Q: How does an antibody grip a loop that offers so few side chains? This site, on a DUF4402 domain-containing protein from Azospirillum, centres on a glycine-rich stretch with charged residues on nearby strands.

The target sequence is: MNAVKAGHFSFNNVASNNTSLEIISPSANIAGAIVRTAVLNLYGAGVVYLITGTSAPGAIGTGTSVLSSHYAPQASGMVIPYSIELPPGKGLWLRPEGTPAGGGIHVTYDLYSA

The starting antibody Fv is: VH: EVQLVESGGGLVQPGGSLRLSCAASGFDILNYEIHWVRQSPGKGLEWVARILPIIDLIRYADSVKGRFTISADTSKNTAYLQMNSLRAEDTAIYYCSRGTDKDDNALDYWGQGTLVTVSS VL: DIQMTQSPILLSASVGDRVTITCRASQDIGNWLAWYQQRTNGSPRLLIYSASKLQSGVPSRFSGSRSGTDFTLTISSLQPEDIADYYCQQSYNDPFTFGAGTKVEIK

Folding the sequences together gives this model.
Amino acid sequence: MNAVKAGHFSFNNVASNNTSLEIISPSANIAGAIVRTAVLNLYGAGVVYLITGTSAPGAIGTGTSVLSSHYAPQASGMVIPYSIELPPGKGLWLRPEGTPAGGGIHVTYDLYSA
Amino acid sequence: EVQLVESGGGLVQPGGSLRLSCAASGFDILNYEIHWVRQSPGKGLEWVARILPIIDLIRYADSVKGRFTISADTSKNTAYLQMNSLRAEDTAIYYCSRGTDKDDNALDYWGQGTLVTVSS
Amino acid sequence: DIQMTQSPILLSASVGDRVTITCRASQDIGNWLAWYQQRTNGSPRLLIYSASKLQSGVPSRFSGSRSGTDFTLTISSLQPEDIADYYCQQSYNDPFTFGAGTKVEIK
């Protein structure tokens, strides 16, 4: 059993349906980033996506780089049970869809130095 | 070579039904969005519906919700648009198109279109 | 729904002219904007994706740019084969709305 170390940065926020909440900006990720801990929340039925890319995502589609998603018929949360490394220049976003109540996230992460 | 071929258009009375087909080749529709977009004289282009089969993602324009159903048969590499309770304003050329796998969901390939006419 | 306001409706220009077409989004859509060309009796053809990226096989005289919610398609030197209707489309939120179109003709 290995404990997961919390990152030095903490992000805790909510997103409205059909909006992309920025967690890590691409420009802040100069030398790479690692998501240490993450919990995705739905506040009602629907889906919430965790997305990476070089710019803010729009509607989920073929070209969307989805790292994880949580679909549920009612309010619930999902723990991502592993760390996620992001290459330099990649950001991180949360986007709820099909969920009028919206979603939220709790993340800790680190940014590597150049 | 990526191709999309629509079929199933025709003349139908108001309140009637019609099923359009979009036969795809050169890619697996399981992994790509298929969109239906319609074009009527004087109204330009109007997005209708999209499906991404691998994650069961389906979205509709409000003007067709409850009347139209988009679906896919991945074994036949074909998408469908079932149109029920048709109205005069549904008269249009219906295109199917593919969402690109780039950074956005631009529509990189389009079929030739199939004409649907809703008239008494 | 996100409205896409496209202008002008009609553009007449000479061969070799620099031509610009504008779309304005009713809200911030980031770079989730595409431009399409449709020649008479043809299907739409993708020109620009992600606001400014040129689709493979499209001549380099076409370019796209963004300033806030204003998007511009530019044809640096108009050619006879560029006679067509042009449409913008956003893909930020469903429904993926189009602009009303711009007809480009050669005078």
């Amino acid at each position: 059993m290995n404990a997961v170390k919390a990152g030095h940065f903490s992000f805790n926020n909510v997103a409205s349906n059909n909006t992309s909440l920025e967690i890590i900006s691409p420009s802040a990720n100069i030398a790479g980033a690692i998501v240490r801990t993450a919990v995705l929340n739905l506040y009602g039925a629907g889906v919430v996506y965790l997305i990476t890319g070089t710019s803010a995502p729009g509607a989920i589609g073929t070209g969307t780089s989805v790292l994880s998603s949580h679909y549920a018929p009612q309010a619930s949360g999902m723990v991502i049970p592993y760390s996620i490394e992001l290459p330099p220049g990649k950001g991180l976003w949360l986007r709820p869809e099909g969920t009028p109540a919206g979603g939220g996230i709790h993340v800790t992460y680190d940014l590597y130095s150049a | 070579e990526v191709q999309l071929v629509e079929s199933g258009g025709g003349l139908v009375q108001p309140g009637g039904s019609l099923r359009l087909s979009c036969a795809a080749s050169g890619f697996d529709i399981l992994n790509y969005e298929i969109h239906w977009v319609r074009q009527s004289p004087g109204k330009g282009l109007e997005w209708v519906a999209r499906i991404l089969p691998i994650i069961d993602l389906i979205r509709y324009a409000d003007s067709v919700k409850g009347r139209f159903t988009i679906s896919a048969d991945t074994s036949k590499n074909t998408a469908y648009l079932q149109m029920n309770s048709l109205r005069a304003e549904d008269t249009a050329i219906y295109y199917c198109s593919r969402g690109t796998d780039k950074d956005d969901n631009a529509l990189d390939y389009w079929g030739q279109g199939t004409l649907v006419t809703v008239s008494s | 729904d996100i409205q896409m306001t496209q202008s002008p409706i009609l553009l007449s220009a000479s061969v070799g002219d620099r031509v610009t077409i504008t779309c304005r989004a009713s809200q911030d859509i980031g770079n989730w904007l595409a431009w399409y060309q449709q020649r008479t009796n043809g299907s739409p053809r993708l020109l620009i994706y992600s606001a400014s990226k040129l689709q493979s096989g499209v001549p380099s005289r076409f370019s796209g740019s963004r300033s806030g919610t204003d998007f511009t398609l530019t044809i640096s030197s108009l050619q006879p084969e560029d006679i067509a209707d042009y449409y913008c489309q956003q893909s930020y939120n469903d429904p993926f709305t189009f602009g009303a179109g711009t007809k480009v003709e050669i005078k």

A: Such a loop mostly offers backbone groups for hydrogen bonds and small surfaces for close packing. All structures and binding changes described here are computed predictions, not measurements. Numbering runs sequentially along each chain, not by an antibody scheme.

Q: The first trial is light-chain Phe96Ile, in CDR-L3, where the ring rests against target Ala59. What happens?

A: Predicted affinity falls sharply, and no reliable bound arrangement emerges. A smaller, branched side chain probably cannot replace the ring's flat surface.

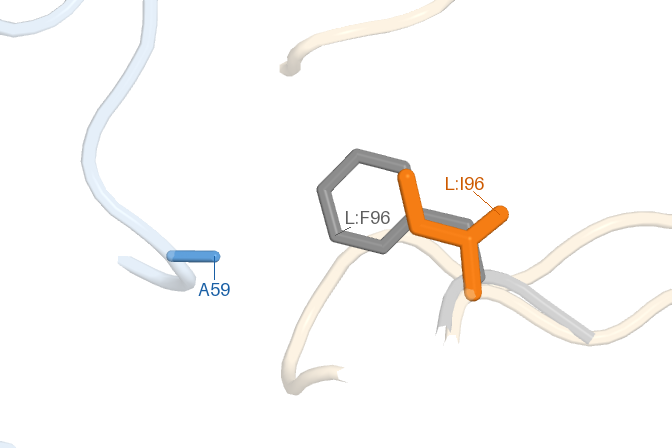
Light-chain Phe96Ile is overlaid on the earlier design's pose beside target Ala59, with the old side chain gray, the new one orange and the target blue. Each close-up shows one of several predicted models, with close polar atoms joined by dashes; the text goes by what most predictions agree on, which may be fewer bonds.

Q: What about heavy-chain Arg50Tyr + light-chain Tyr92Arg? Arg50, in CDR-H2, hydrogen-bonds to the backbone of target Ile60. Tyr92, in CDR-L3, lies against target Gly58, and its backbone bonds to target Arg95 and the Ala59 backbone.

A: The pair is predicted to bind far worse, with no dependable placement. Losing the arginine's bond or bringing positive charge near target Arg95 could each be responsible.

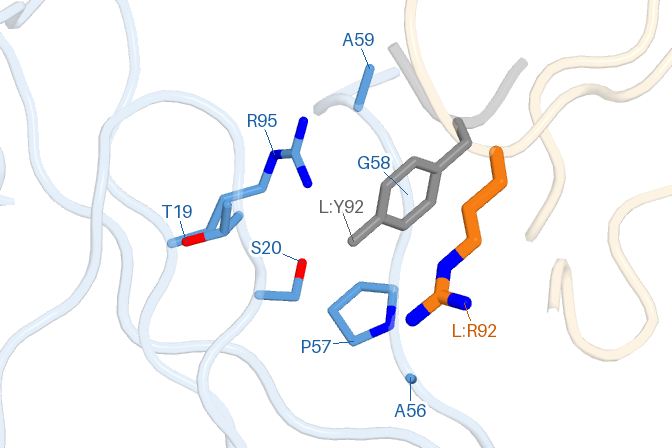
Light-chain Tyr92Arg is shown with target residues including Gly58, Ala59 and Arg95.

Q: Next is heavy-chain Asp101Tyr + light-chain Asn93Asp. Asp101, in CDR-H3, grazes target Thr62 and Gly63, while Asn93, in CDR-L3, hydrogen-bonds to target Arg95.

A: Predicted affinity falls steeply. Aspartate might seem a natural partner for arginine, but the complex is too uncertain to show such a pairing or to reveal which mutation hurts.

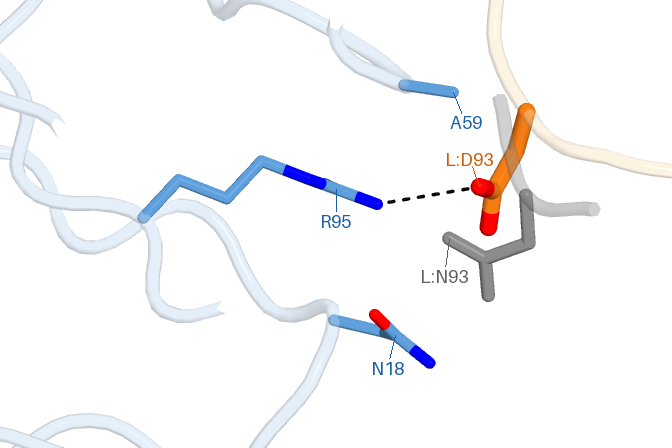
Light-chain Asn93Asp appears with target Asn18, Ala59 and Arg95.

Q: And heavy-chain Asp101Glu alone, at that same light contact with target Thr62 and Gly63?

A: Predicted affinity is essentially unchanged, so the starting sequence remains the working design. Glutamate skims the same residues, and heavy-chain Glu33 gains a hydrogen bond to the target Thr62 backbone. The position seems to tolerate a longer acid.

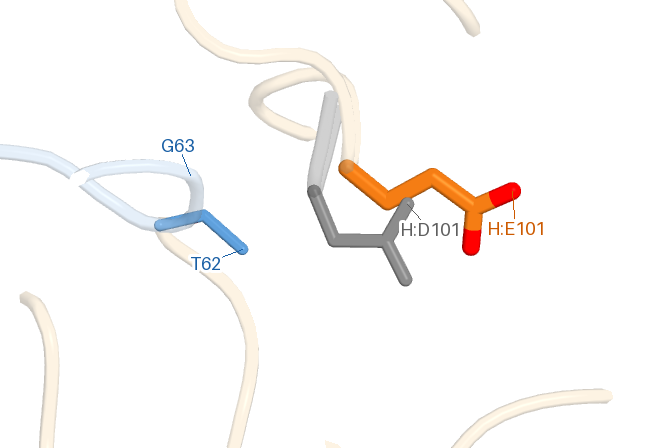
Heavy-chain Asp101Glu is drawn with target Thr62 and Gly63.

Q: Heavy-chain Arg59Ser + Asp101Gly removes that aspartate's side chain, along with a CDR-H2 arginine that forms a salt bridge with target Glu97. How does it fare?

A: It is predicted to bind much worse and cannot be placed with confidence. The lost salt bridge is a plausible cause, though glycine may also loosen CDR-H3.

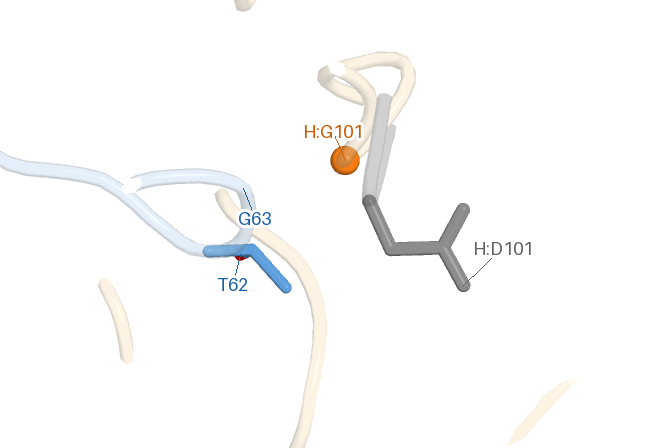
Heavy-chain Asp101Gly is shown beside target Thr62 and Gly63.

Q: Heavy-chain Gly99, in CDR-H3, only brushes target Thr62. What does Gly99Gln do?

A: It brings a large fall in predicted affinity and leaves the binding geometry unresolved. There may be no room for a side chain, or the loop may need glycine's backbone freedom.

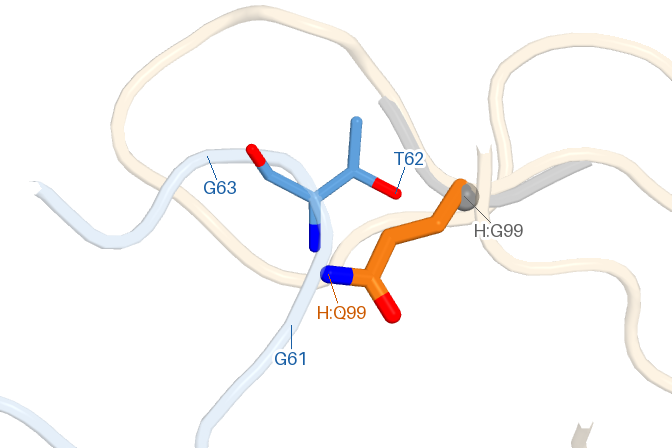
Heavy-chain Gly99Gln is overlaid on the earlier design's pose with target Gly61, Thr62 and Gly63.

Q: Its neighbour, heavy-chain Thr100, has marginal contact with target Thr62 and Gly63. What about Thr100Ser?

A: Predicted affinity rises, and this becomes the working design. Serine's own contacts stay marginal, but heavy-chain Asp103 now presses against target Gly63, and light-chain Asn93 against target Asn18. Removing the methyl group may let CDR-H3 settle differently, an indirect benefit.

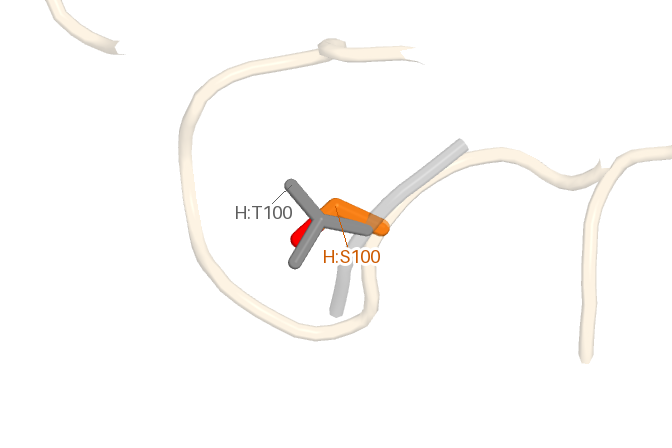
Heavy-chain Thr100Ser is shown with no target residue near enough to draw.

Q: The next trial is heavy-chain Tyr32Thr, in CDR-H1, where tyrosine leans on target Thr62.

A: That variant is predicted to bind far worse than the working design, with no trustworthy structure. Threonine is probably too short to cover the same surface.

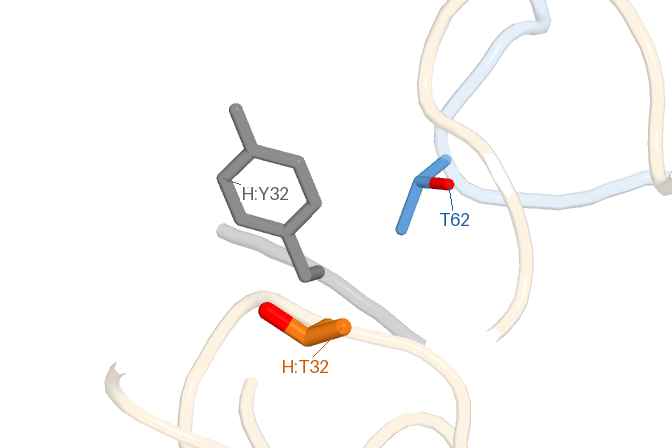
Heavy-chain Tyr32Thr appears beside target Thr62.

Q: How about heavy-chain Asp101Thr + light-chain Asn93Thr? Asp101 still grazes target Thr62 and Gly63, and Asn93 now touches target Asn18 while bonding to Arg95.

A: Predicted affinity falls a long way, and the new contacts cannot be assigned. Threonine may lack the reach of asparagine's amide, but the loss of the heavy-chain acid could matter too.

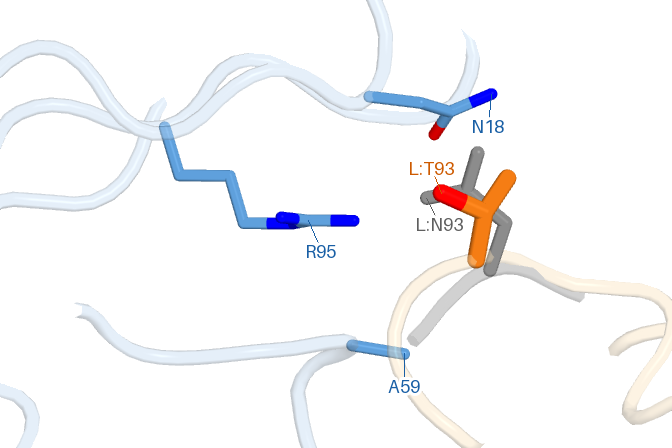
Light-chain Asn93Thr is drawn with target Asn18, Ala59 and Arg95.

Q: Heavy-chain Gly99Ser puts a small side chain where glycine brushes target Thr62. What is the result?

A: The design is predicted to bind much worse and has no well-defined position on the target. Since serine and glutamine both do poorly, the likely requirement is glycine itself, for its minimal size or its backbone angles.

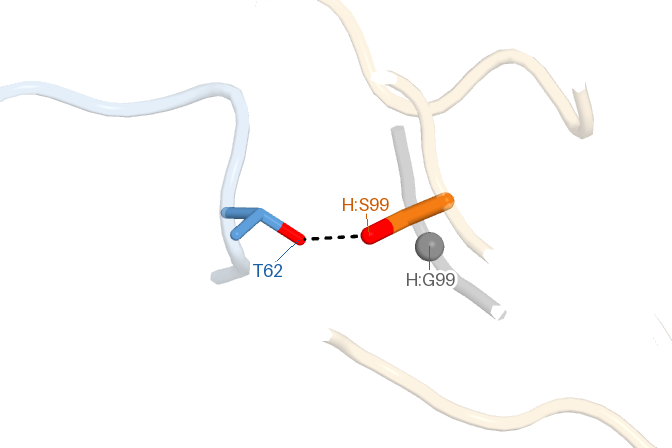
Heavy-chain Gly99Ser is shown next to target Thr62.

Q: What of heavy-chain Ile54Lys + Asp101Glu? Ile54, in CDR-H2, has no consistent target contact, and Asp101 sits at the fringe of target Thr62 and Gly63.

A: Together they are predicted to bind better, and both join Thr100Ser in the working design. Lys54 just reaches target Thr62, while Glu101 keeps the same faint contacts, which hardly explains the gain. Asp101Glu was neutral earlier, hinting at the lysine, but that trial lacked Thr100Ser, so neither mutation can take sole credit.

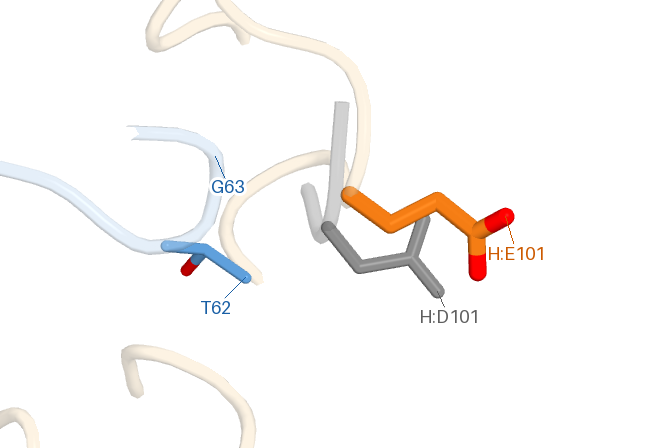
Heavy-chain Asp101Glu appears with target Thr62 and Gly63.

Q: Then comes heavy-chain Leu57Phe + Asp103Tyr. Leu57, in CDR-H2, nestles against target Ile60, and Asp103, in CDR-H3, against target Gly63.

A: Predicted affinity falls heavily, with no credible complex to inspect. Either aromatic ring might crowd a contact that already fits closely.

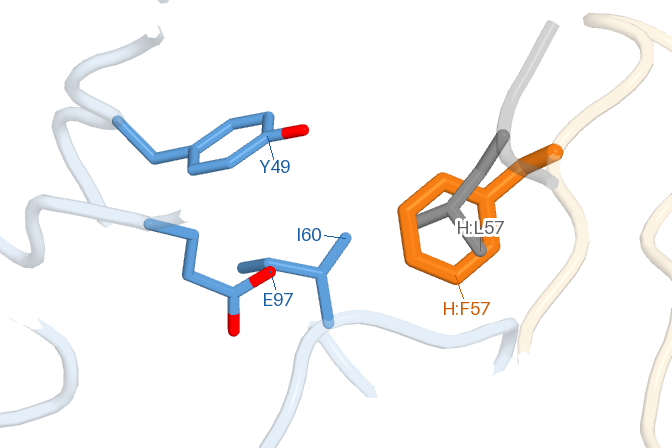
Heavy-chain Leu57Phe is shown among target Tyr49, Ile60 and Glu97.

Q: Heavy-chain Glu33, in CDR-H1, now lies against target Gly61 and Thr62, hydrogen-bonding to Thr62 through both its backbone and its side chain. What does Glu33Asp do?

A: Predicted affinity rises, and the working design takes up the mutation. Of those contacts, Asp33 keeps only its backbone bond to target Thr62, while the backbone of heavy-chain Gly99 gains a bond to the same threonine. The shorter acid may let the target loop seat better against the antibody's main chain.

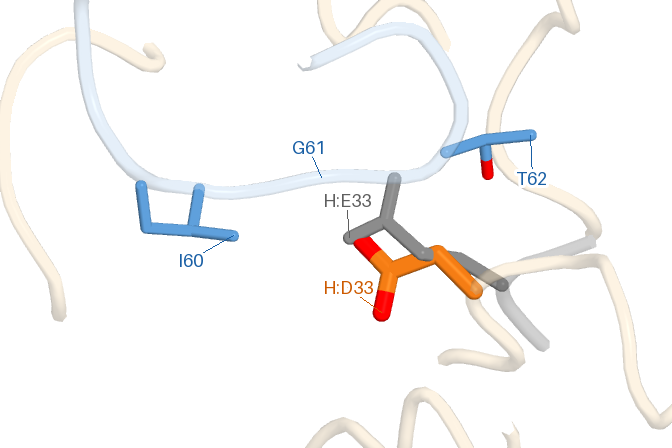
Heavy-chain Glu33Asp is drawn with target Ile60, Gly61 and Thr62.

Q: And heavy-chain Ile55Asn + light-chain Asn93Asp? Ile55, in CDR-H2, skims target Tyr49 and Ile60, while Asn93 still touches target Asn18 and bonds to Arg95.

A: This pair is predicted to bind worse and is not kept. Asp93 forms a salt bridge with target Arg95 but loses the packing against Asn18, and Asn55 lightly meets target Ile60 and Val66. The bridge may not repay the lost packing and the cost of stripping water from a charge, or the heavy-chain mutation may be responsible.

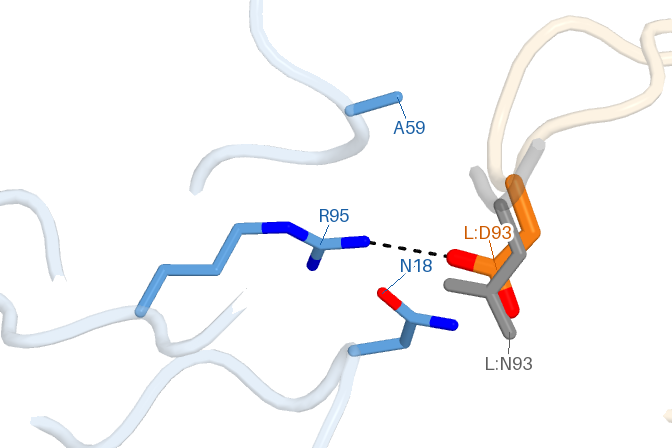
Light-chain Asn93Asp is shown beside target Asn18, Ala59 and Arg95.

Q: Which design comes out best overall?

A: The one carrying heavy-chain Glu33Asp + Ile54Lys + Thr100Ser + Asp101Glu, with the light chain unchanged. It is predicted to bind far better than the start, and its interface is modelled with confidence.

Its sequence is: VH: EVQLVESGGGLVQPGGSLRLSCAASGFDILNYDIHWVRQSPGKGLEWVARILPKIDLIRYADSVKGRFTISADTSKNTAYLQMNSLRAEDTAIYYCSRGSEKDDNALDYWGQGTLVTVSS VL: DIQMTQSPILLSASVGDRVTITCRASQDIGNWLAWYQQRTNGSPRLLIYSASKLQSGVPSRFSGSRSGTDFTLTISSLQPEDIADYYCQQSYNDPFTFGAGTKVEIK

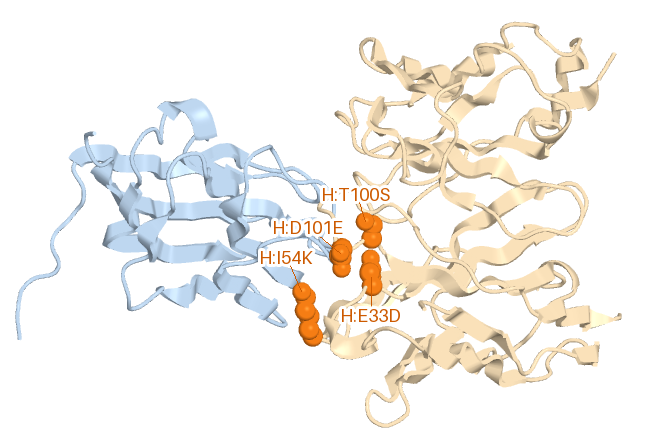
The final complex shows the target in pale blue, the antibody in pale orange and the side chains that differ from the start as orange spheres.

Q: So what does this target want from a binder?

A: The predictions favor aromatic side chains against its loop: heavy-chain Tyr32 on target Thr62, and light-chain Trp32, Tyr92 and Phe96 along target Pro57 to Ala59. Heavy-chain Leu52 and Leu57 add aliphatic packing across target Ile60 to Thr62, and heavy-chain Asp103 meets target Gly63.

Polar groups supply the rest. Heavy-chain Arg50 and Asn105 bond to the loop's backbone, heavy-chain Arg59 pairs with target Glu97 and bonds to Tyr49, and the neutral amide of light-chain Asn93 meets target Asn18 and Arg95. Several of these roles rest on modelled contacts or paired mutations alone.

Near target Thr62, the predictions favor small heavy-chain residues: aspartate at 33, glycine at 99 and serine at 100. They argue against any side chain at heavy-chain 99 and against giving up the rings at heavy-chain 32 or light-chain 96. Less certainly, they also disfavor removing the interface arginines, replacing light-chain Tyr92 or Asn93, and adding bulk at heavy-chain 57 and 103.